# A minibinder against a Patescibacteria Nudix hydrolase domain

The starting design is a 63-residue minibinder that lays its third and fourth helices against a helix and nearby loops of a Nudix hydrolase domain-containing protein from the Patescibacteria group. All structures and changes in binding described here come from computation, not from experiment.

Target sequence: MAQFFNDDGELVHESVGVIVQNPQREILLFKRVKYPFLWTIPAGHRDIGEDPRLAATRELGEETAIVAEDELQELFVGEIRGDSCVGGVDIHFWYAYLYHVKEDIVPVIEAEEGTQWGWFAPQDIPLVTLPVRYLLSQTSVRKLL

Starting design: NRRRELARINSPELSRRIEAARASGRITDLQAELLLYFVEKARRGKISPRRLRILLRRAGVVD

The two are predicted to dock like this:
Amino acid sequence: MAQFFNDDGELVHESVGVIVQNPQREILLFKRVKYPFLWTIPAGHRDIGEDPRLAATRELGEETAIVAEDELQELFVGEIRGDSCVGGVDIHFWYAYLYHVKEDIVPVIEAEEGTQWGWFAPQDIPLVTLPVRYLLSQTSVRKLL
Amino acid sequence: NRRRELARINSPELSRRIEAARASGRITDLQAELLLYFVEKARRGKISPRRLRILLRRAGVVD
């Protein structure tokens, strides 16, 4: 998995994620089965030397069975603090992408990742993980959703 | 059963079907690359045979 030490000597993991949006402008979320037990987007760590867009595309397929037909749209790039993972790292450098599906699809969520899923309108977002809350709070992200 | 699923994963027929689907335009080049990646991952035990079948079926490569 890709990681580095920042200027303050803190370990930072590189993460990728995908906001999937349907024609009604709802986003796909699933309920995590691991800490934090909150709603999230398809996401994972980037492998060393892997293109972040391709990493996000493969994680989307692996976690939801959505096999993207087209390249994901770039949505956000930057550090997010306070996002502790099972590895004990609380700083992640994120590459987040947007993928539009042409119709509501039924994802098949990998059981090790989540057991509940849904399409959520922006005004009805459930309690989400810190990275998702941060992404959805960014004006630049909201303009694209 | 699991034995049939494992034999299906290891069969060269899957790769040939993915390539045929790409060549005929039924799937995009990106989809073909992703599916071949998932086949390899399943052969290494990193994706279950059931998960691979779902991915292939959704792309229209298998029934």

On binder helix 3, Leu34, Tyr37, Phe38 and Lys41 cover the target helix around Thr57, Arg58, Gly61 and Glu62. The binder's Thr28, Leu30 and Gln31 meet the target loop from Val67 to Asp70. On helix 4, binder Arg51 and Arg58 hydrogen-bond to the target's backbone. Both chains have an arginine at position 58. Each candidate is made from the best design so far, called the parent, and compared with it.

1. R51E has a negative predicted effect. In the parent, binder Arg51 forms a salt bridge with target Glu110 and a hydrogen bond to the backbone of Val108. Glutamate loses both and puts a negative charge beside Glu110, so an attraction probably becomes a repulsion. The starting design remains the parent.

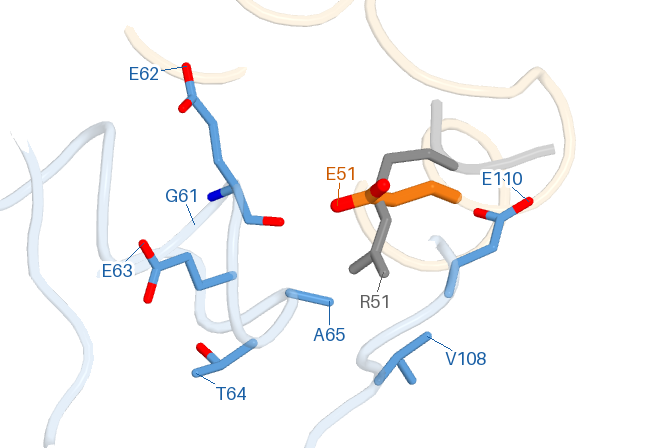
R51E near target Val108 and Glu110, with the old side chain in gray, the new one in orange and target residues in blue. Dashes in these pictures mark polar contacts in a single prediction; the text follows the consensus of the predictions, so the two can differ.

2. L34T, K41H and R51N together have a strongly negative predicted effect and are dropped. The candidate cannot be placed reliably on the target, so its contacts are unknown. It removes a leucine that lies against target Thr57, Arg58 and Val67, along with the side chains that pair with Glu62 and Glu110. Any of these losses could contribute.

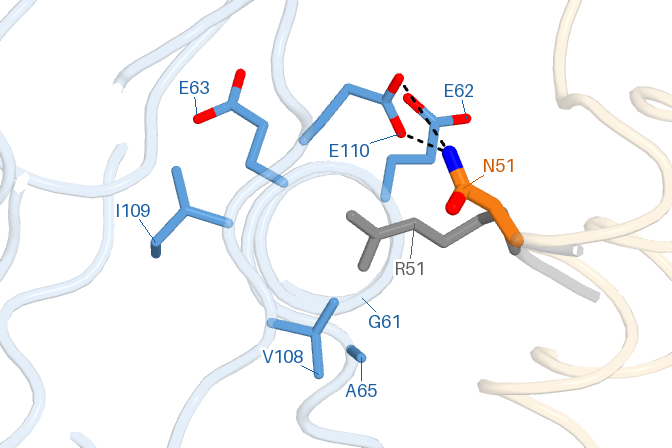
R51N with target Glu62, Val108 and Glu110.

3. For L30F, the predicted effect is positive. Binder Leu30 touches only target Asp70, whereas the phenylalanine ring spreads along Ala68, Glu69, Asp70 and Glu71. Even an acidic loop offers backbone and side-chain carbons for a flat ring to rest on, which may explain the gain. Further along, binder Tyr37 picks up target Glu50 and Leu54, and binder Lys41 pairs with target Asp47, although binder Thr28 loses its hydrogen bond. This candidate becomes the parent.

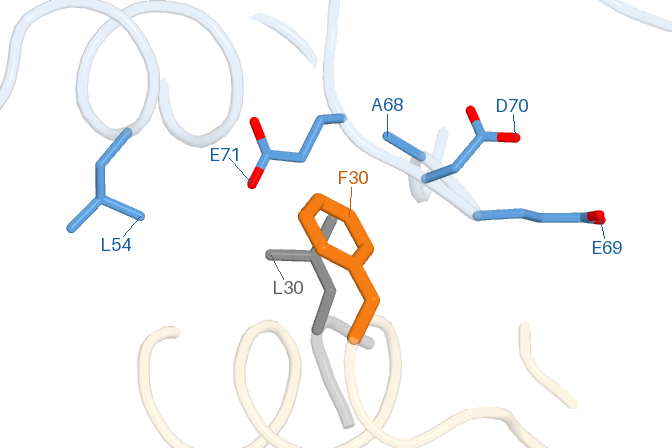
L30F beside the target loop from Ala68 to Glu71.

4. Combining L34V, I47V and R51H gives a strongly negative predicted effect, and the parent stays. No dependable binding arrangement emerges. The valines shorten side chains that touch target Thr57 and Ala68 (from binder Leu34) and target Glu62 (from binder Ile47). Histidine, shorter than arginine and mostly uncharged, is unlikely to keep the salt bridge to target Glu110. The share of each mutation cannot be separated.

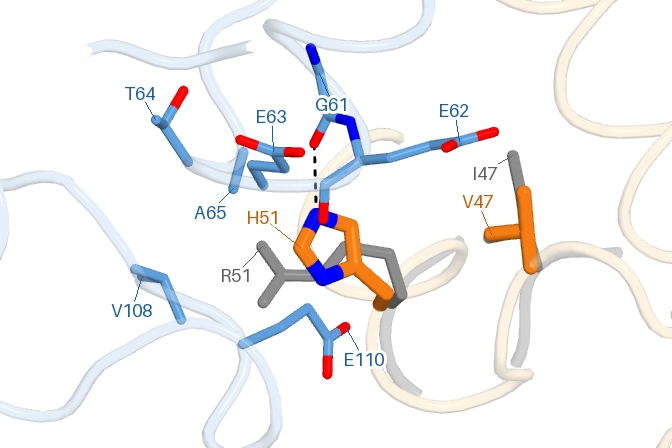
R51H and I47V with target Glu62, Val108 and Glu110.

5. The predicted effect of L34F is negative. Binder Leu34 sits against target Thr57 and Ala68; the ring keeps Thr57 but trades Ala68 for Leu54. Meanwhile binder Tyr37 loses its own contact with target Leu54, and binder Lys41 its salt bridge to target Asp47. The larger side chain may be displacing its neighbours, and leucine is retained.

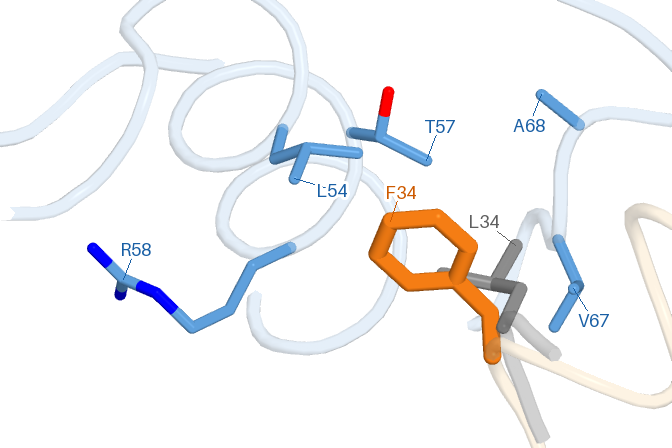
L34F among target Leu54, Thr57 and Ala68.

6. R51Y has a strongly negative predicted effect and is not kept. The tyrosine hydrogen-bonds to the backbone of target Gly61, Glu62 and Ala65, but gives up arginine's links to Val108 and Glu110. The salt bridge from binder Lys41 to target Asp47 also disappears. New hydrogen bonds apparently do not replace a long, positively charged side chain that reaches the Glu110 loop.

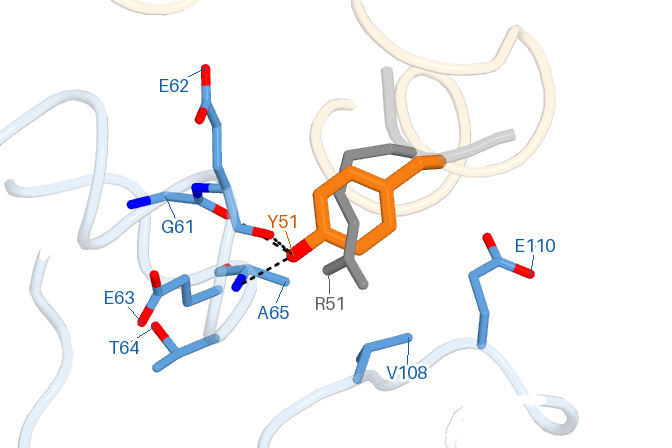
R51Y with target Gly61, Glu62, Ala65 and Glu110.

7. With F30K, the predicted effect is strongly negative. The parent's ring covers target Ala68 to Glu71, while the lysine candidate has no trustworthy placement. A positive charge might seem suited to this acidic loop, but the result suggests that a broad packing surface matters more here than opposite charge. The binder keeps Phe30.

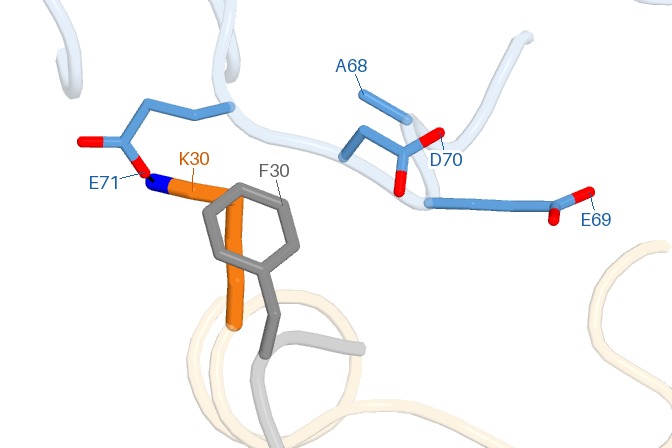
F30K beside target Ala68, Glu69, Asp70 and Glu71.

8. Q31Y produces a strongly negative predicted effect, leaving the parent in place. Binder Gln31 rests against target Glu69, and with tyrosine the binder's position becomes uncertain. A bulky ring may not fit so close to the loop, but glutamine's modest contact does not itself explain so large a loss.

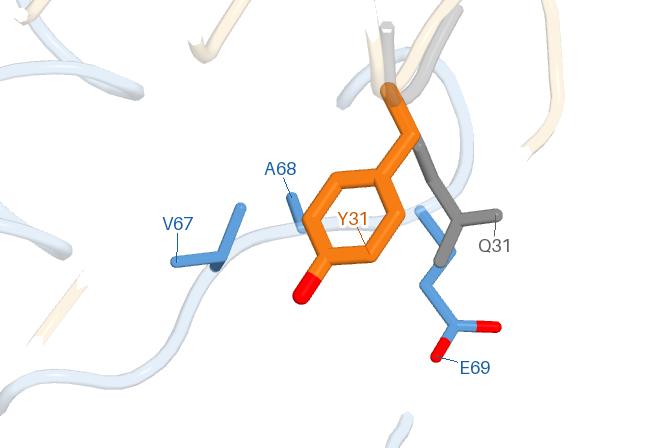
Q31Y with target Val67, Ala68 and Glu69.

9. L34T on its own has a negative predicted effect and is set aside. Threonine still touches target Thr57 and meets Val67 in place of Ala68, but it is smaller and more polar than leucine. Since phenylalanine also does worse, binder position 34 seems to prefer a medium-sized hydrophobic side chain.

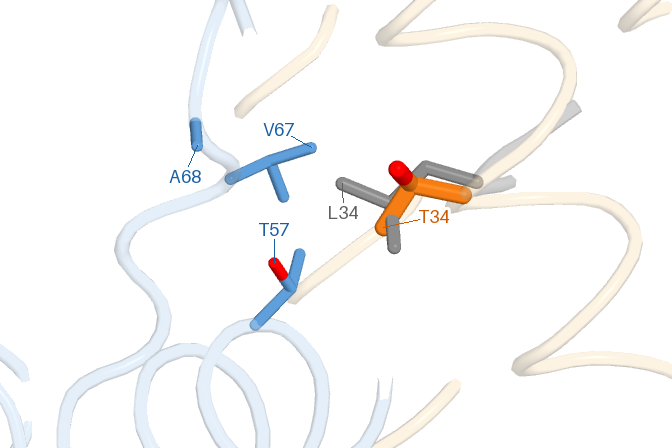
L34T among target Thr57, Val67 and Ala68.

10. For Y37G, R58F and A59E together, the predicted effect is negative. Glycine removes binder Tyr37's hydrogen bond to target Glu50 and its contact with target Leu54 and Arg58, and may also loosen the helix. Binder Phe58 stays against target Ala65 but cannot make arginine's hydrogen bonds to the backbone of Ala65 and Val106. The new binder Glu59 touches target Val67. No single mutation can be blamed, and none is carried forward.

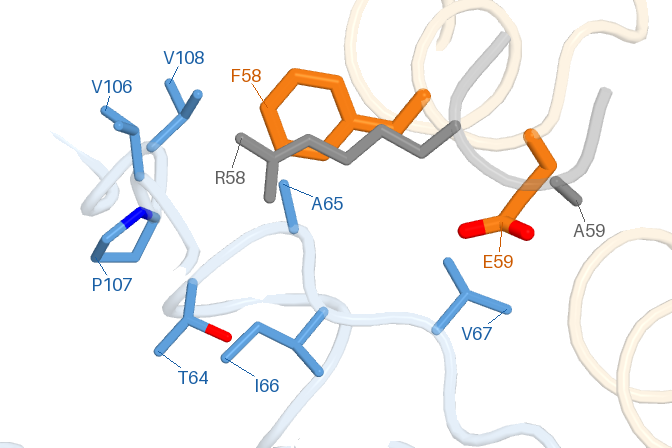
R58F and A59E with target Ala65, Val67 and Val106.

11. K41R has a positive predicted effect. In the parent, binder Lys41 forms a salt bridge with target Asp47; arginine keeps it and also pairs with Glu62. Its longer reach and broad charged tip probably let it span the two acids, even though the like charge of target Arg58 remains close. Arg41 joins Phe30 in the new parent.

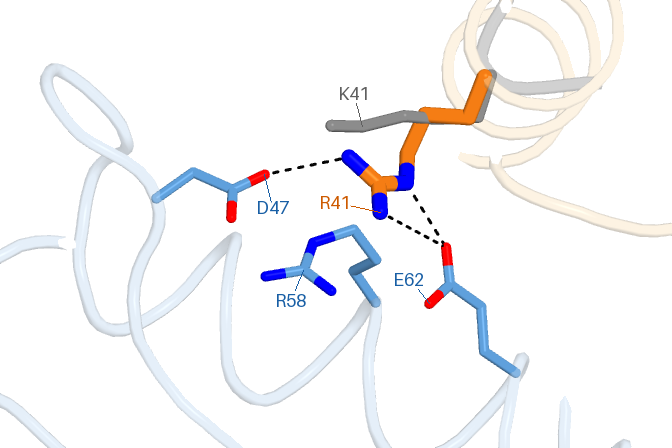
K41R with target Asp47, Arg58 and Glu62.

12. The predicted effect of R58Y is about neutral. Binder Arg58 hydrogen-bonds to the backbone of target Ala65 and Val106, whereas tyrosine lies along Ala65, Ile66 and Val67. Binder Thr28 and Gln31 also gain hydrogen bonds to the target backbone. These gains may roughly offset the lost bonds, and the parent keeps its arginine.

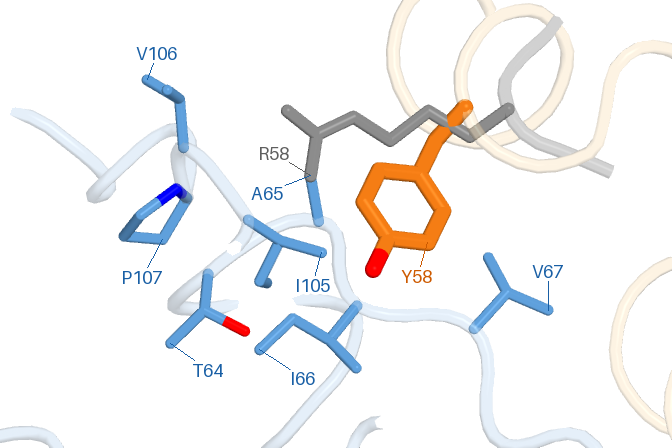
R58Y with target Ala65, Ile66, Val67 and Val106.

13. L35F, I47L and A59Y jointly give a positive predicted effect. Binder Leu35 only grazes target Val67, and phenylalanine settles against it. Binder Ala59 has no lasting contact, while tyrosine meets target Val67 and hydrogen-bonds to the backbone of Ala65 and Val67. Binder Leu47 touches target Glu62 as isoleucine does. Elsewhere, binder Thr28 and Gln31 gain hydrogen bonds to the loop backbone, while Arg51 and Leu55 lose some packing. Fuller enclosure of target Val67 is a plausible cause, though no mutation is tested alone. All three pass into the parent.

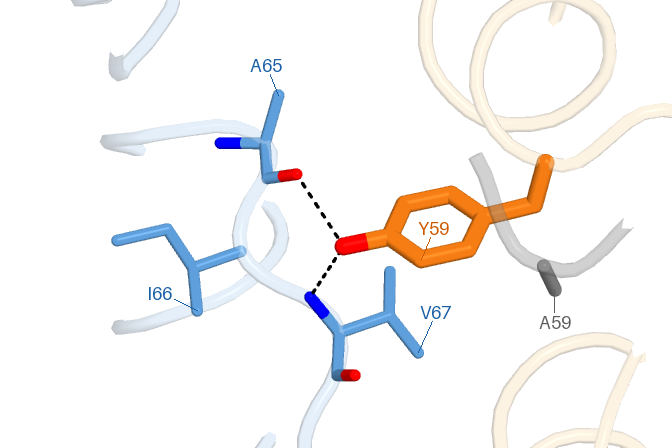
A59Y beside target Ala65, Ile66 and Val67.

14. F38Y is essentially neutral in its predicted effect, so the binder keeps Phe38. Either ring lies against target Arg58, Gly61, Glu62 and Val67. The added hydroxyl hydrogen-bonds to the backbone of target Thr57 and Arg58, but that may only repay the cost of taking a polar group out of water.

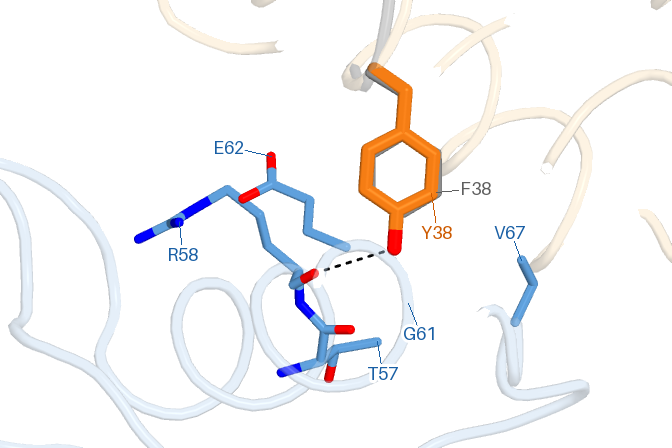
F38Y with target Thr57, Arg58, Gly61, Glu62 and Val67.

15. With R41A, the predicted effect is negative. Alanine is too short to stay in touch with the target, and the salt bridges to Asp47 and Glu62 vanish. Removing the like charge near target Arg58 does not appear to compensate. This supports the reading of candidate 11, and binder Arg41 stays.

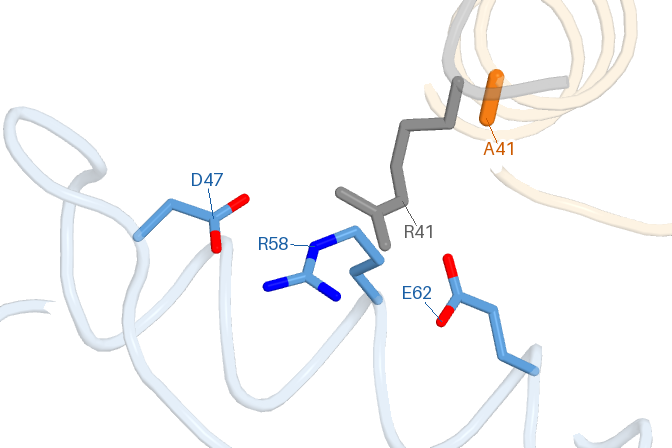
R41A with target Asp47, Arg58 and Glu62.

16. F30M, K46R and L47Y have a negative predicted effect as a set and are discarded. Methionine keeps the ring's contacts with target Glu69 to Glu71 but loses Thr57 and Ala68. Binder Arg46 forms a salt bridge with target Asp47 that lysine does not, and binder Tyr47 still touches target Glu62. Binder Thr28 loses its hydrogen bond, and binder Phe38 its contact with target Glu62. Reduced coverage at position 30 would fit earlier results, but is not isolated here.

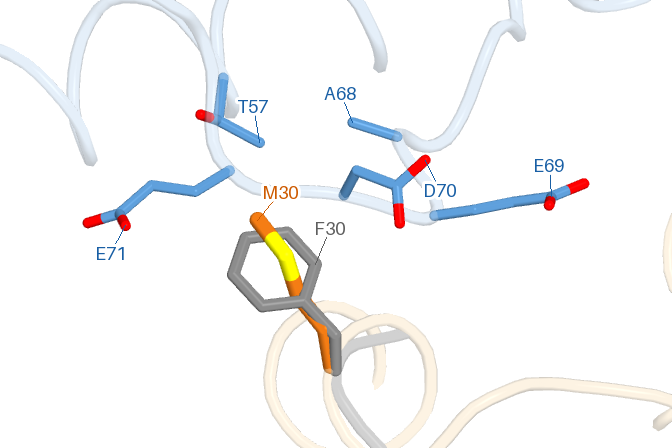
F30M with target Thr57 and the loop from Ala68 to Glu71.

17. For Q31H, Y37K and R51D, the combined predicted effect is strongly negative, and the parent stands. The candidate has no reliable fit, so only the old contacts offer clues. Binder Gln31 hydrogen-bonds to the backbone of target Val67, binder Tyr37 to target Glu50, and binder Arg51 to the backbone of target Glu62, Glu63 and Val108. Aspartate could also repel target Glu110, and lysine could repel target Arg58.

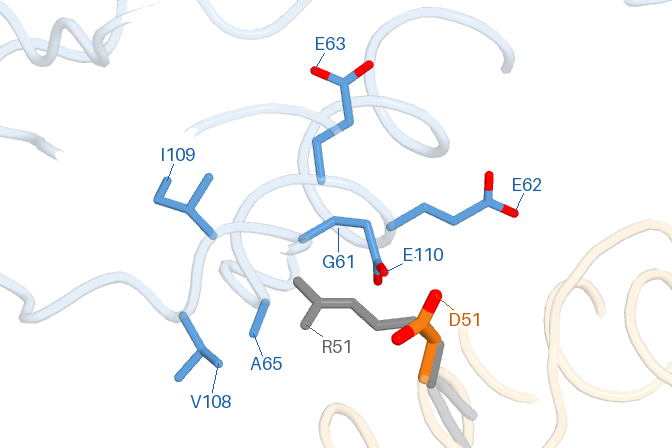
R51D, laid onto the parent's pose, with target Glu62, Glu63, Val108 and Glu110.

18. F30H has a roughly neutral predicted effect and is not adopted. Histidine keeps phenylalanine's contacts with target Glu69, Asp70 and Glu71, loses Thr57, and replaces packing against Ala68 with a hydrogen bond to its backbone. That a polar ring does about as well suggests that flat shape matters more than hydrophobicity at this position.

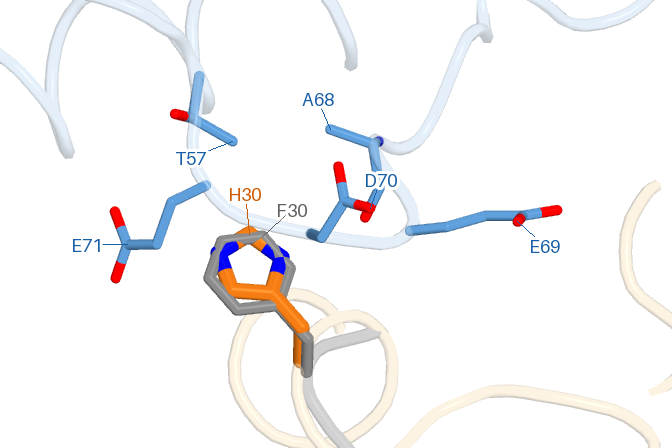
F30H with target Thr57, Ala68, Glu69, Asp70 and Glu71.

The best design is candidate 13, which carries L30F, L35F, K41R, I47L and A59Y. Relative to the start, the predicted effect is strongly positive, and the interface is modelled with confidence.

Final design: NRRRELARINSPELSRRIEAARASGRITDFQAELFLYFVERARRGKLSPRRLRILLRRYGVVD

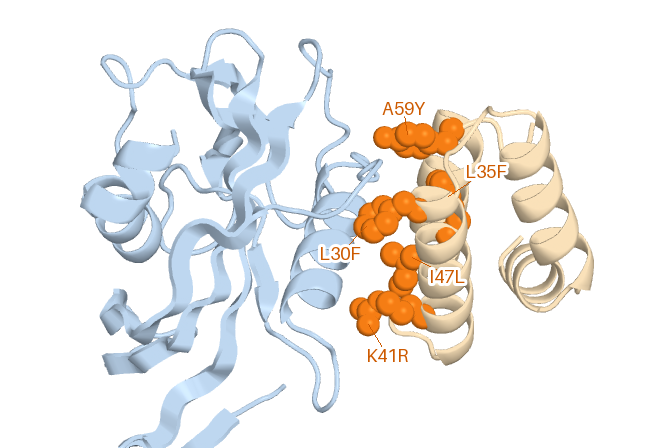
The final complex, with the target in pale blue, the binder in pale orange and the side chains that differ from the start as orange spheres.

Against this target, the predictions favor arginine at binder position 41, spanning target Asp47 and Glu62, and at position 51, holding target Glu110 and nearby backbone. They favor a flat ring, phenylalanine or histidine, at binder position 30, with leucine at 34 and glutamine rather than tyrosine at 31. Binder Phe35 and Tyr59 close around target Val67 and are favored as a set with Leu47. Binder Tyr37 and Phe38 cover the target helix, and tyrosine is tolerated without clear gain at binder positions 38 and 58. The predictions argue against an acid or tyrosine at 51, lysine at 30, alanine at 41, and either a bulky ring or a small polar side chain at 34.